The starting design was a 64-residue minibinder that laid two helices against a pentapeptide repeat-containing protein from Bacteroidota.

Target sequence: MNKVYVEGRKFDRVDFNEKLPEKGTYENCTFSNCLLTTVDLSNISFSECVFDNCDLSMAILKDTSFRDVKFRNCKMLGLRFDDCNKFLLSFSFENCILNFASFYQLKIKNTLFKGCKIQDVEFVGTDLTNTRFADCDLSRTIFQQTLLLNADFVTAYNYSIDPETNKLRKAKFSAAGIAGLLDKYNIVIE

Starting binder: MTREEMFERAGETLLRQPRARLAQADDDEVEEAVERFEAQMERMEEELEPVWEPVEKRRRRRRR

Predicted structure:
Amino acid sequence: MNKVYVEGRKFDRVDFNEKLPEKGTYENCTFSNCLLTTVDLSNISFSECVFDNCDLSMAILKDTSFRDVKFRNCKMLGLRFDDCNKFLLSFSFENCILNFASFYQLKIKNTLFKGCKIQDVEFVGTDLTNTRFADCDLSRTIFQQTLLLNADFVTAYNYSIDPETNKLRKAKFSAAGIAGLLDKYNIVIE
Amino acid sequence: MTREEMFERAGETLLRQPRARLAQADDDEVEEAVERFEAQMERMEEELEPVWEPVEKRRRRRRR
């Protein structure tokens, strides 16, 4: 096995397009101010890692594992999380830009999105049970056939969610944002 | 993943929803769906161009 095991290491201001990441497992590692744009992260496992102020836009996530991973202040354009290894997939996002990402058919219960731009993102066939979208911009994001049981949209904005094609039992909305459940009816709200 | 492959996959993802709706839509609904799709593709191309351009320059440097 030519796979590495890296534990407890801090990577600061690394350009991973020049220093390609070794395949293997990274556990309890911190990636700060790193460039990972378009980098091939295929078959790499991240466990209990933190990505802080990184650019992962267009990174390749084929069979990439994320287990208890935190993304903070990251630019993550066009990421296809639906390509990830599904086993124990778990992560959270704080102050990230996730525009154009896909979470197609993922089971990501209990996920926190806080302060994120989530524009033109796909949540189709996704299990978002108990997920929270705190202070998130959901402009043009698609929710279809998605489990939103107990999901929290109280401080989210710009969402459009069809109640007839999604499961919304106990989902929370603010009065200010509730009109986003009515877009399919083309009514006038003043 | 090449730039073309990335856009093709993104396009397939984004088109998945409009296609299902278009099967039962009237002419006005079809026009709106097409306009939304075209706008989405334009936004994606615009926002991703700065990401893609530096990669293409790096690939050219590595060939030297």

The binder's first helix ran past the target's Met58, Arg80, Glu122 and Ile142. Its second helix covered a nonpolar patch formed by the target's Met58, Leu77 and Phe100, and made polar contacts with Asn99 and Asp120 nearby. All structures and outcomes here were computed, so they describe predicted interface quality, with no experiment behind them. Each step mutated the template, meaning the best design so far, and was compared with it.

## Step 1: Positions 16 and 48

The binder received two mutations, arginine 16 to glutamine and leucine 48 to proline. Arg16 had formed a salt bridge with the target's Glu122 and leaned on Tyr104, close to the like-charged Arg80. Leu48 had rested against the target's Met58 and Leu77.

The variant was inferior by the score and was dropped. It could not be placed reliably on the target, so its contacts were unknown. Glutamine cannot form a salt bridge and proline tends to break helices, so either mutation could have been responsible.

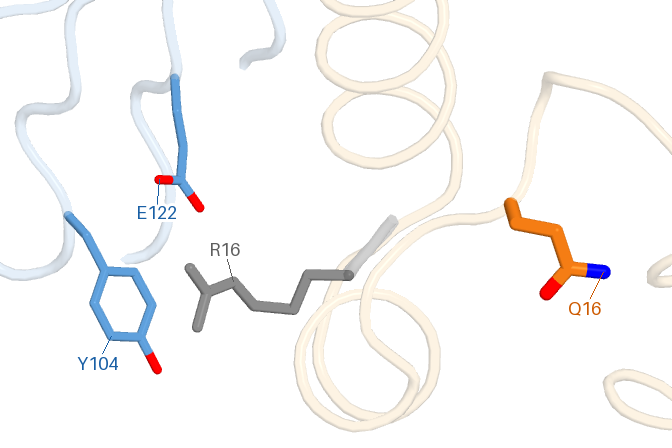
Arginine 16 to glutamine near the target's Tyr104 and Glu122, with the variant laid onto the earlier pose, the old side chain gray, the new one orange and target residues blue. The close-ups each come from a single predicted structure, whose polar contacts are dashed; the discussion ignores those that don't recur across predictions.

## Step 2: Positions 10 and 18

This step changed alanine 10 to valine and proline 18 to phenylalanine, both in the binder's first helix. Ala10 had only grazed the target's Arg80, and Pro18 had no consistent contact.

By the score, the pair was far superior, and it became the template. Val10 settled against the target's Met58 and Phe100, and the binder's Leu14 also gained contact with Phe100. Phe18 found no lasting partner. Valine probably filled out the nonpolar interface, while removing proline may have steadied the helix, but their contributions could not be separated.

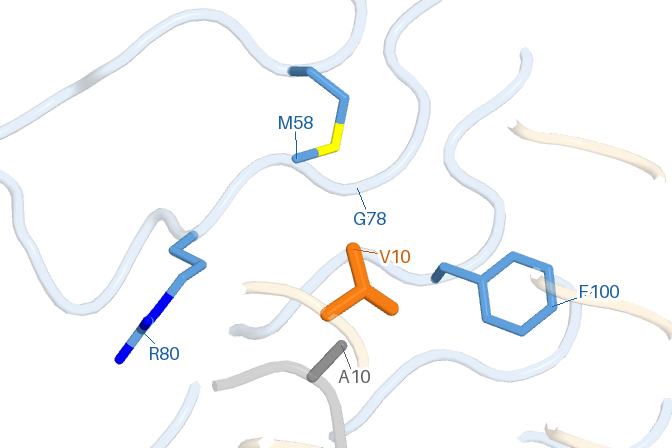
Alanine 10 to valine, with the target's Met58, Gly78, Arg80 and Phe100.

## Step 3: Positions 9 and 16

Next came arginine 9 to valine and arginine 16 to leucine. The binder's Arg9 had lain against the target's Met58, near Arg80, while Arg16 had paired with the target's Glu122.

The result was inferior by the score, and the template stayed. Val9 touched the target's Arg80, but Leu16 made no steady contact, and the binder's Glu12 lost its salt bridge to Arg80. Losing these charge pairs may have outweighed any relief from repulsion at position 9.

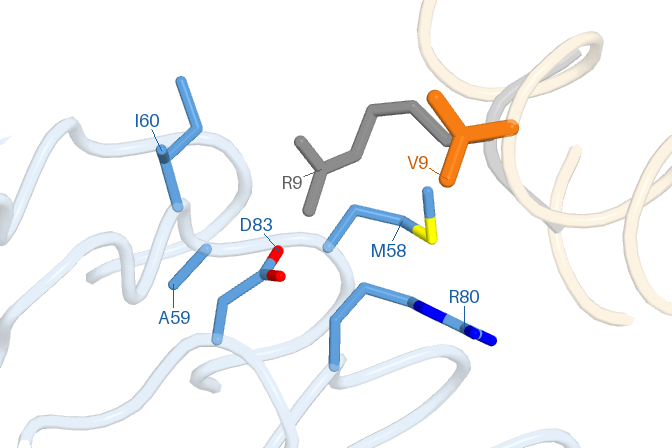
Arginine 9 to valine, with the target's Met58, Ile60, Arg80 and Asp83.

## Step 4: Position 24

A single mutation took glutamine 24 to threonine, at a binder position that had just brushed the target's Gln144.

The score was essentially unchanged, and the mutation was not kept. Thr24 had no regular contact, suggesting that the position mattered little. The salt bridge from the binder's Glu12 to the target's Arg80 disappeared here too, at no evident cost.

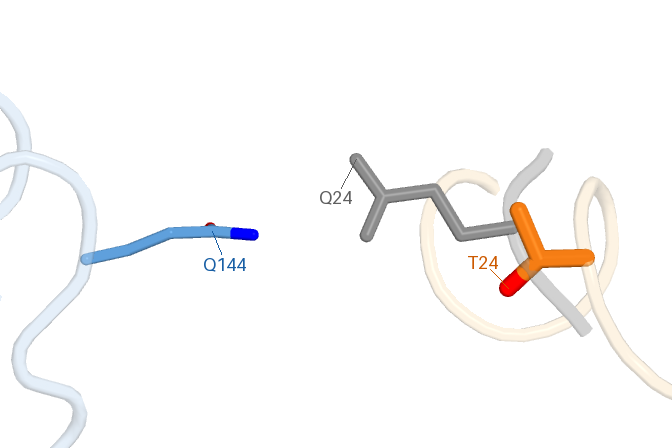
Glutamine 24 to threonine, with the target's Gln144.

## Step 5: Positions 40 and 48

In the binder's second helix, the mutations were glutamine 40 to isoleucine and leucine 48 to isoleucine. Gln40 had hydrogen-bonded to the target's Asp120, and Leu48 had sat on the target's Met58 and Leu77.

This variant proved far inferior by the score and was discarded. Ile40 only skimmed the target's Phe100 and Asp120, whereas Ile48 kept leucine's partners. The lost hydrogen bond was a plausible cause, though isoleucine also branches close to the backbone and could have fitted either helical site less well.

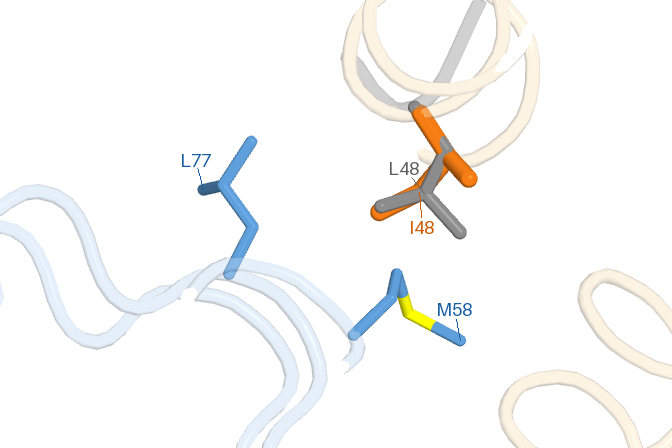
Leucine 48 to isoleucine, with the target's Met58 and Leu77.

## Step 6: Glutamate at position 43

Mutating arginine 43 to glutamate reversed a charge on the binder. Arg43 had made a salt bridge with the target's Asp120 while lying against the target's positively charged Arg140.

The score rated the reversal far inferior, so arginine stayed. Glu43 touched the target's Phe100 and formed no salt bridge with Arg140. Elsewhere, the binder's Leu14 lost Phe100, and its Arg58 lost a salt bridge to the target's Asp15. Asp120 probably needed its positive partner.

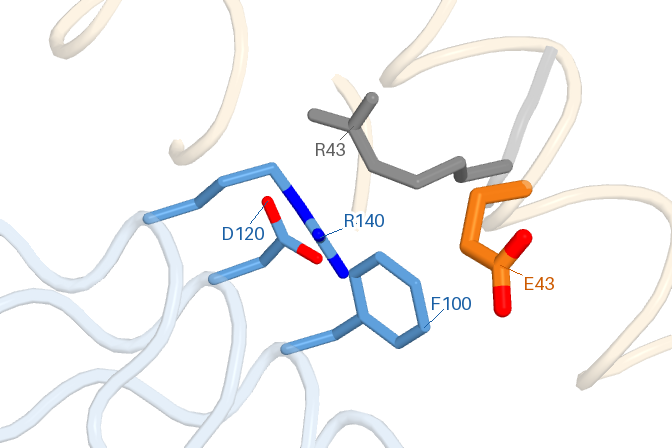
Arginine 43 to glutamate, with the target's Phe100, Asp120 and Arg140.

## Step 7: Tryptophan at position 43

Changing arginine 43 to tryptophan put an aromatic side chain where the binder had contacted the target's Asp120 and Arg140.

It too was far inferior by the score and was set aside. Trp43 leaned on the target's Phe100, but the salt bridge was gone, as was the hydrogen bond from the binder's Glu47 to the target's Asn99. With both an acidic and a neutral replacement faring poorly, the lost pairing with Asp120 was the likeliest shared cause.

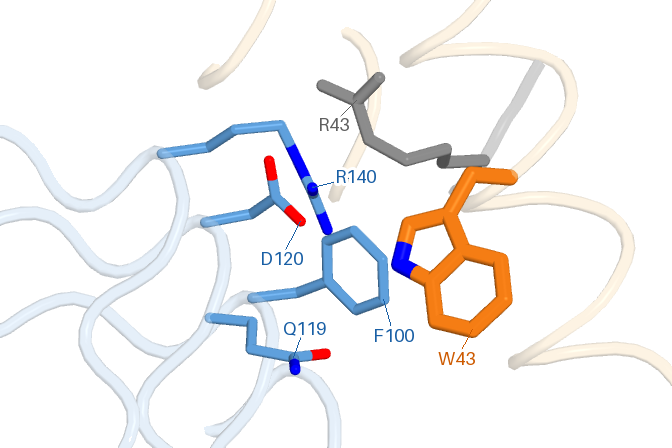
Arginine 43 to tryptophan, with the target's Phe100, Gln119, Asp120 and Arg140.

## Step 8: Position 14

This step mutated leucine 14 to arginine. The binder's leucine had been in contact with the target's Phe100.

The two designs were about level by the score, and leucine was retained. Arg14 still lay against Phe100 and added hydrogen bonds to the target's backbone at Phe100, Ala101 and Asp120. However, the binder's Val10 lost Phe100 and its Thr13 lost the target's Glu122. Those losses, or the cost of partly burying a charge, may have offset the gains.

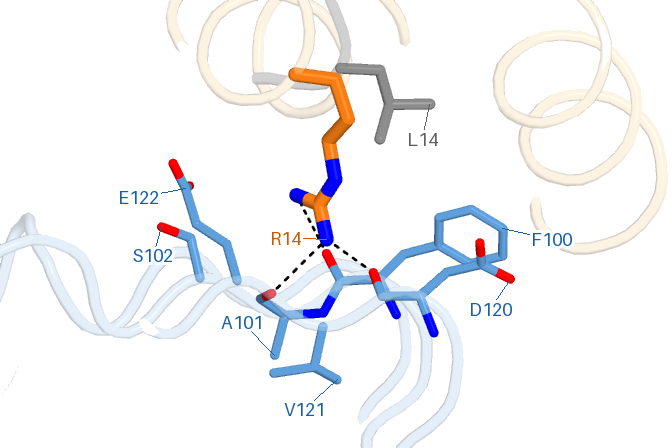
Leucine 14 to arginine, with the target's Phe100, Ala101, Asp120 and Glu122.

## Step 9: Position 27

The mutation was aspartate 27 to alanine, at a site in the binder's second helix with no stable target contact.

The score hardly moved, and the template stood. Ala27 also stayed clear of the target, which probably explained why removing the charge mattered so little.

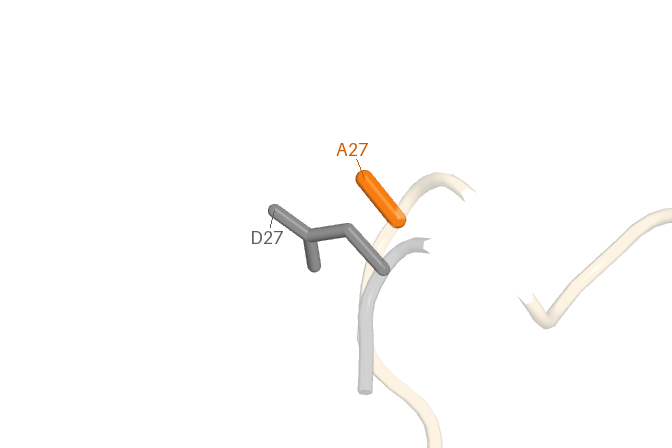
Aspartate 27 to alanine, with no target residue close enough to draw.

## Step 10: Position 17

Back in the binder's first helix, the change was glutamine 17 to methionine. Gln17 had hydrogen-bonded to the target's Glu122 and rested against both it and Ile142.

Methionine was superior by the score and joined the template. Met17 stretched across the target's Asp120, Val121, Glu122 and Ile142. The binder's neighboring Arg16 gained a salt bridge to the target's Asp82, a hydrogen bond to Ser102 and packing against Glu122. The flexible nonpolar chain probably fitted this surface more fully, and may have helped Arg16 settle.

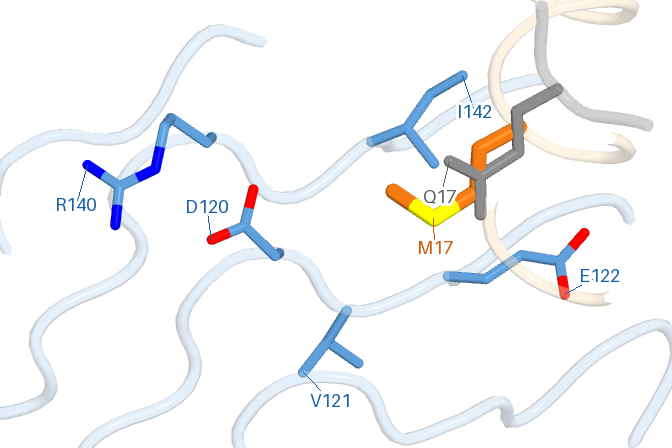
Glutamine 17 to methionine, with the target's Asp120, Val121, Glu122 and Ile142.

## Step 11: Positions 47 and 52

Glutamate 47 to glutamine was paired with tryptophan 52 to methionine. The binder's Glu47 had hydrogen-bonded to the target's Asn99 and touched Phe100, while Trp52 had no persistent contact in this template.

The variant was comparable by the score, and neither mutation was adopted. Gln47 preserved both interactions, and Met52 only grazed the target's Thr38. An amide can hydrogen-bond to asparagine too, so the charge at position 47 seemed dispensable.

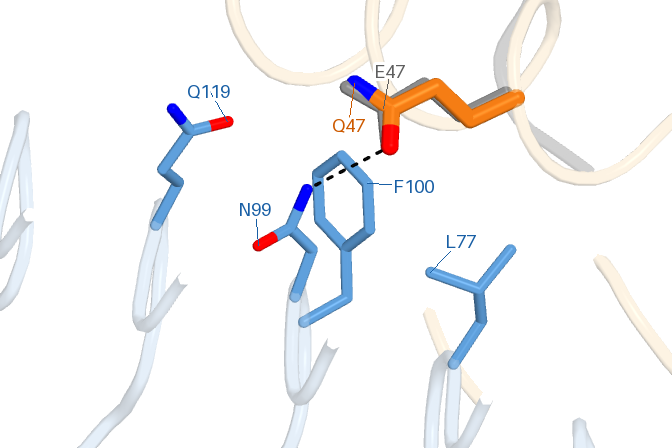
Glutamate 47 to glutamine, with the target's Leu77, Asn99, Phe100 and Gln119.

## Step 12: Positions 9 and 55

Here the mutations were arginine 9 to phenylalanine and valine 55 to leucine. The binder's Arg9 had lain against the target's Arg80 despite their like charges, and Val55 had no regular partner.

By the score it was roughly a tie, leaving the template in place. Phe9 contacted the target's Met58, Ile60 and Arg80, and Leu55 reached the target's Thr38. The contacts did not explain why more packing and less repulsion brought no gain.

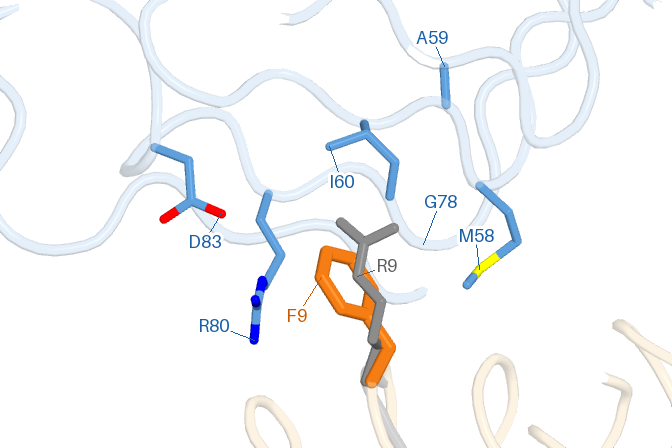
Arginine 9 to phenylalanine, with the target's Met58, Ile60 and Arg80.

## Step 13: Positions 9 and 17

This step combined arginine 9 to asparagine with methionine 17 to phenylalanine. The binder's Arg9 had touched the target's Arg80, and Met17 had spanned the target's Asp120, Val121, Glu122 and Ile142.

The combination was far inferior by the score and went no further. Asn9 scarcely reached Arg80, while Phe17 kept Ile142 but shifted toward the target's Val124 and Gln144. The binder's Ala20 and Arg21 lost hydrogen bonds to the target's Gln144 and Arg140, respectively. The rigid ring may have displaced this stretch of helix, although Asn9 could have contributed.

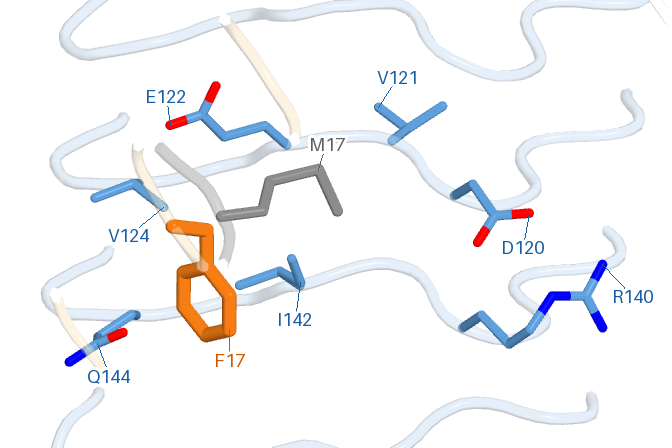
Methionine 17 to phenylalanine, with the target's Glu122, Val124, Ile142 and Gln144.

## Step 14: Position 47

Glutamate 47 to glutamine was now made alone, at the binder's contact with the target's Asn99 and Phe100.

It scored on a par with the template and was not carried forward. Gln47 again held both partners, supporting the idea that the charge was unnecessary. Added contacts farther along the helix, including a salt bridge from the binder's Arg58 to the target's Asp15, brought no clear benefit.

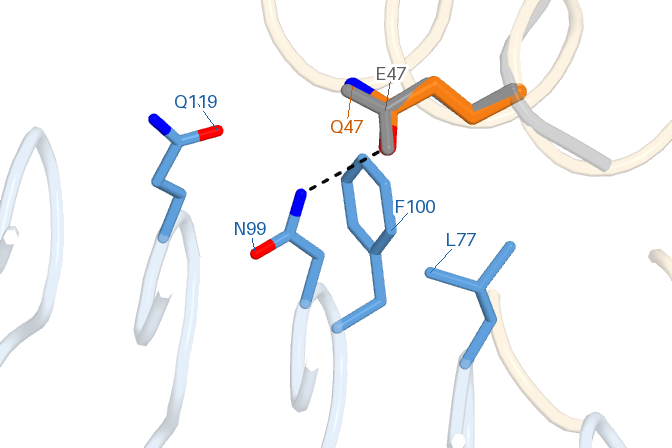
Glutamate 47 to glutamine, beside the target's Leu77, Asn99, Phe100 and Gln119.

## Step 15: Positions 13 and 21

The binder's first helix received threonine 13 to asparagine and arginine 21 to glutamate. Thr13 had rested on the target's Glu122. Arg21 had hydrogen-bonded to the backbone of the target's Arg140 and touched Ile142.

Judged by the score, the pair was inferior, and both were dropped. Asn13 contacted the target's Arg80 and Ser102 instead, and Glu21 had no lasting contact. Glutamate cannot donate a hydrogen bond to a backbone carbonyl as arginine can, which may have mattered, but neither mutation was tested alone.

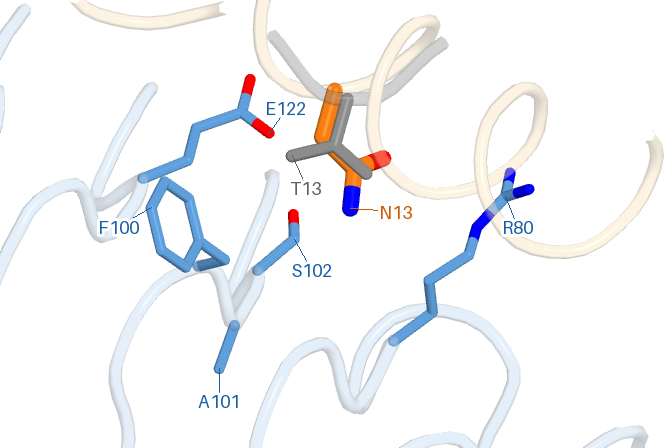
Threonine 13 to asparagine, with the target's Arg80, Ser102 and Glu122.

## Step 16: Position 52

Tryptophan 52 to methionine was made by itself, replacing a binder residue that had no steady hold on the target.

The score stayed about the same, and so did the template. Met52 found no steady partner either, suggesting that the large ring added little to this interface.

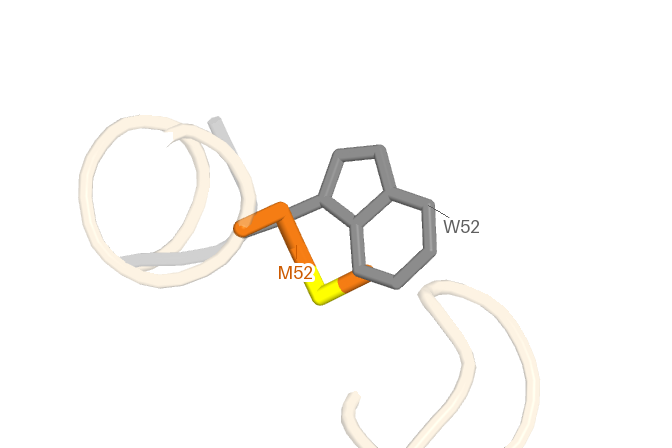
Tryptophan 52 to methionine, with no target residue near enough to draw.

## The resulting design

The best design came from step 10 and carried alanine 10 to valine, glutamine 17 to methionine and proline 18 to phenylalanine. It was far superior to the start by the score, and its interface was predicted with confidence.

Final binder: MTREEMFERVGETLLRMFRARLAQADDDEVEEAVERFEAQMERMEEELEPVWEPVEKRRRRRRR

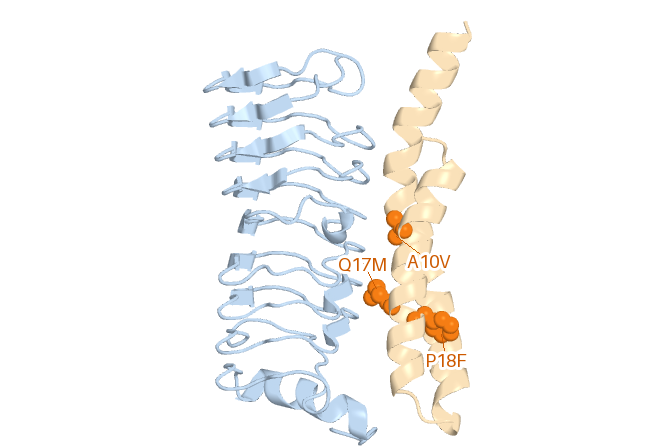
The final complex, with the target pale blue, the binder pale orange and side chains that differ from the start as orange spheres.

## What the target wanted

The predictions favored nonpolar coverage of the target's Met58, Leu77 and Phe100, supplied by the binder's Met6, Val10, Leu14, Met44 and Leu48, although Val10 shared its credit with Phe18. At binder position 17, they favored flexible methionine lying across the target's Val121, Glu122 and Ile142.

Among polar contacts, the clearest preference was for arginine at binder position 43, paired with the target's Asp120. Paired mutations gave weaker support for keeping the binder's Arg16 by the target's Glu122, and for hydrogen-bond donors at binder positions 21 and 40. Position 47 accepted either glutamate or glutamine, position 14 tolerated arginine, and the mutations at 24, 27 and 52 made little difference.

The predictions disfavored giving up the salt bridge to Asp120, even for new contact with Phe100. They also disfavored variants with phenylalanine at binder position 17, or proline or isoleucine at 48, though each came with a second mutation. Extra contacts alone did not reliably improve the predicted interface.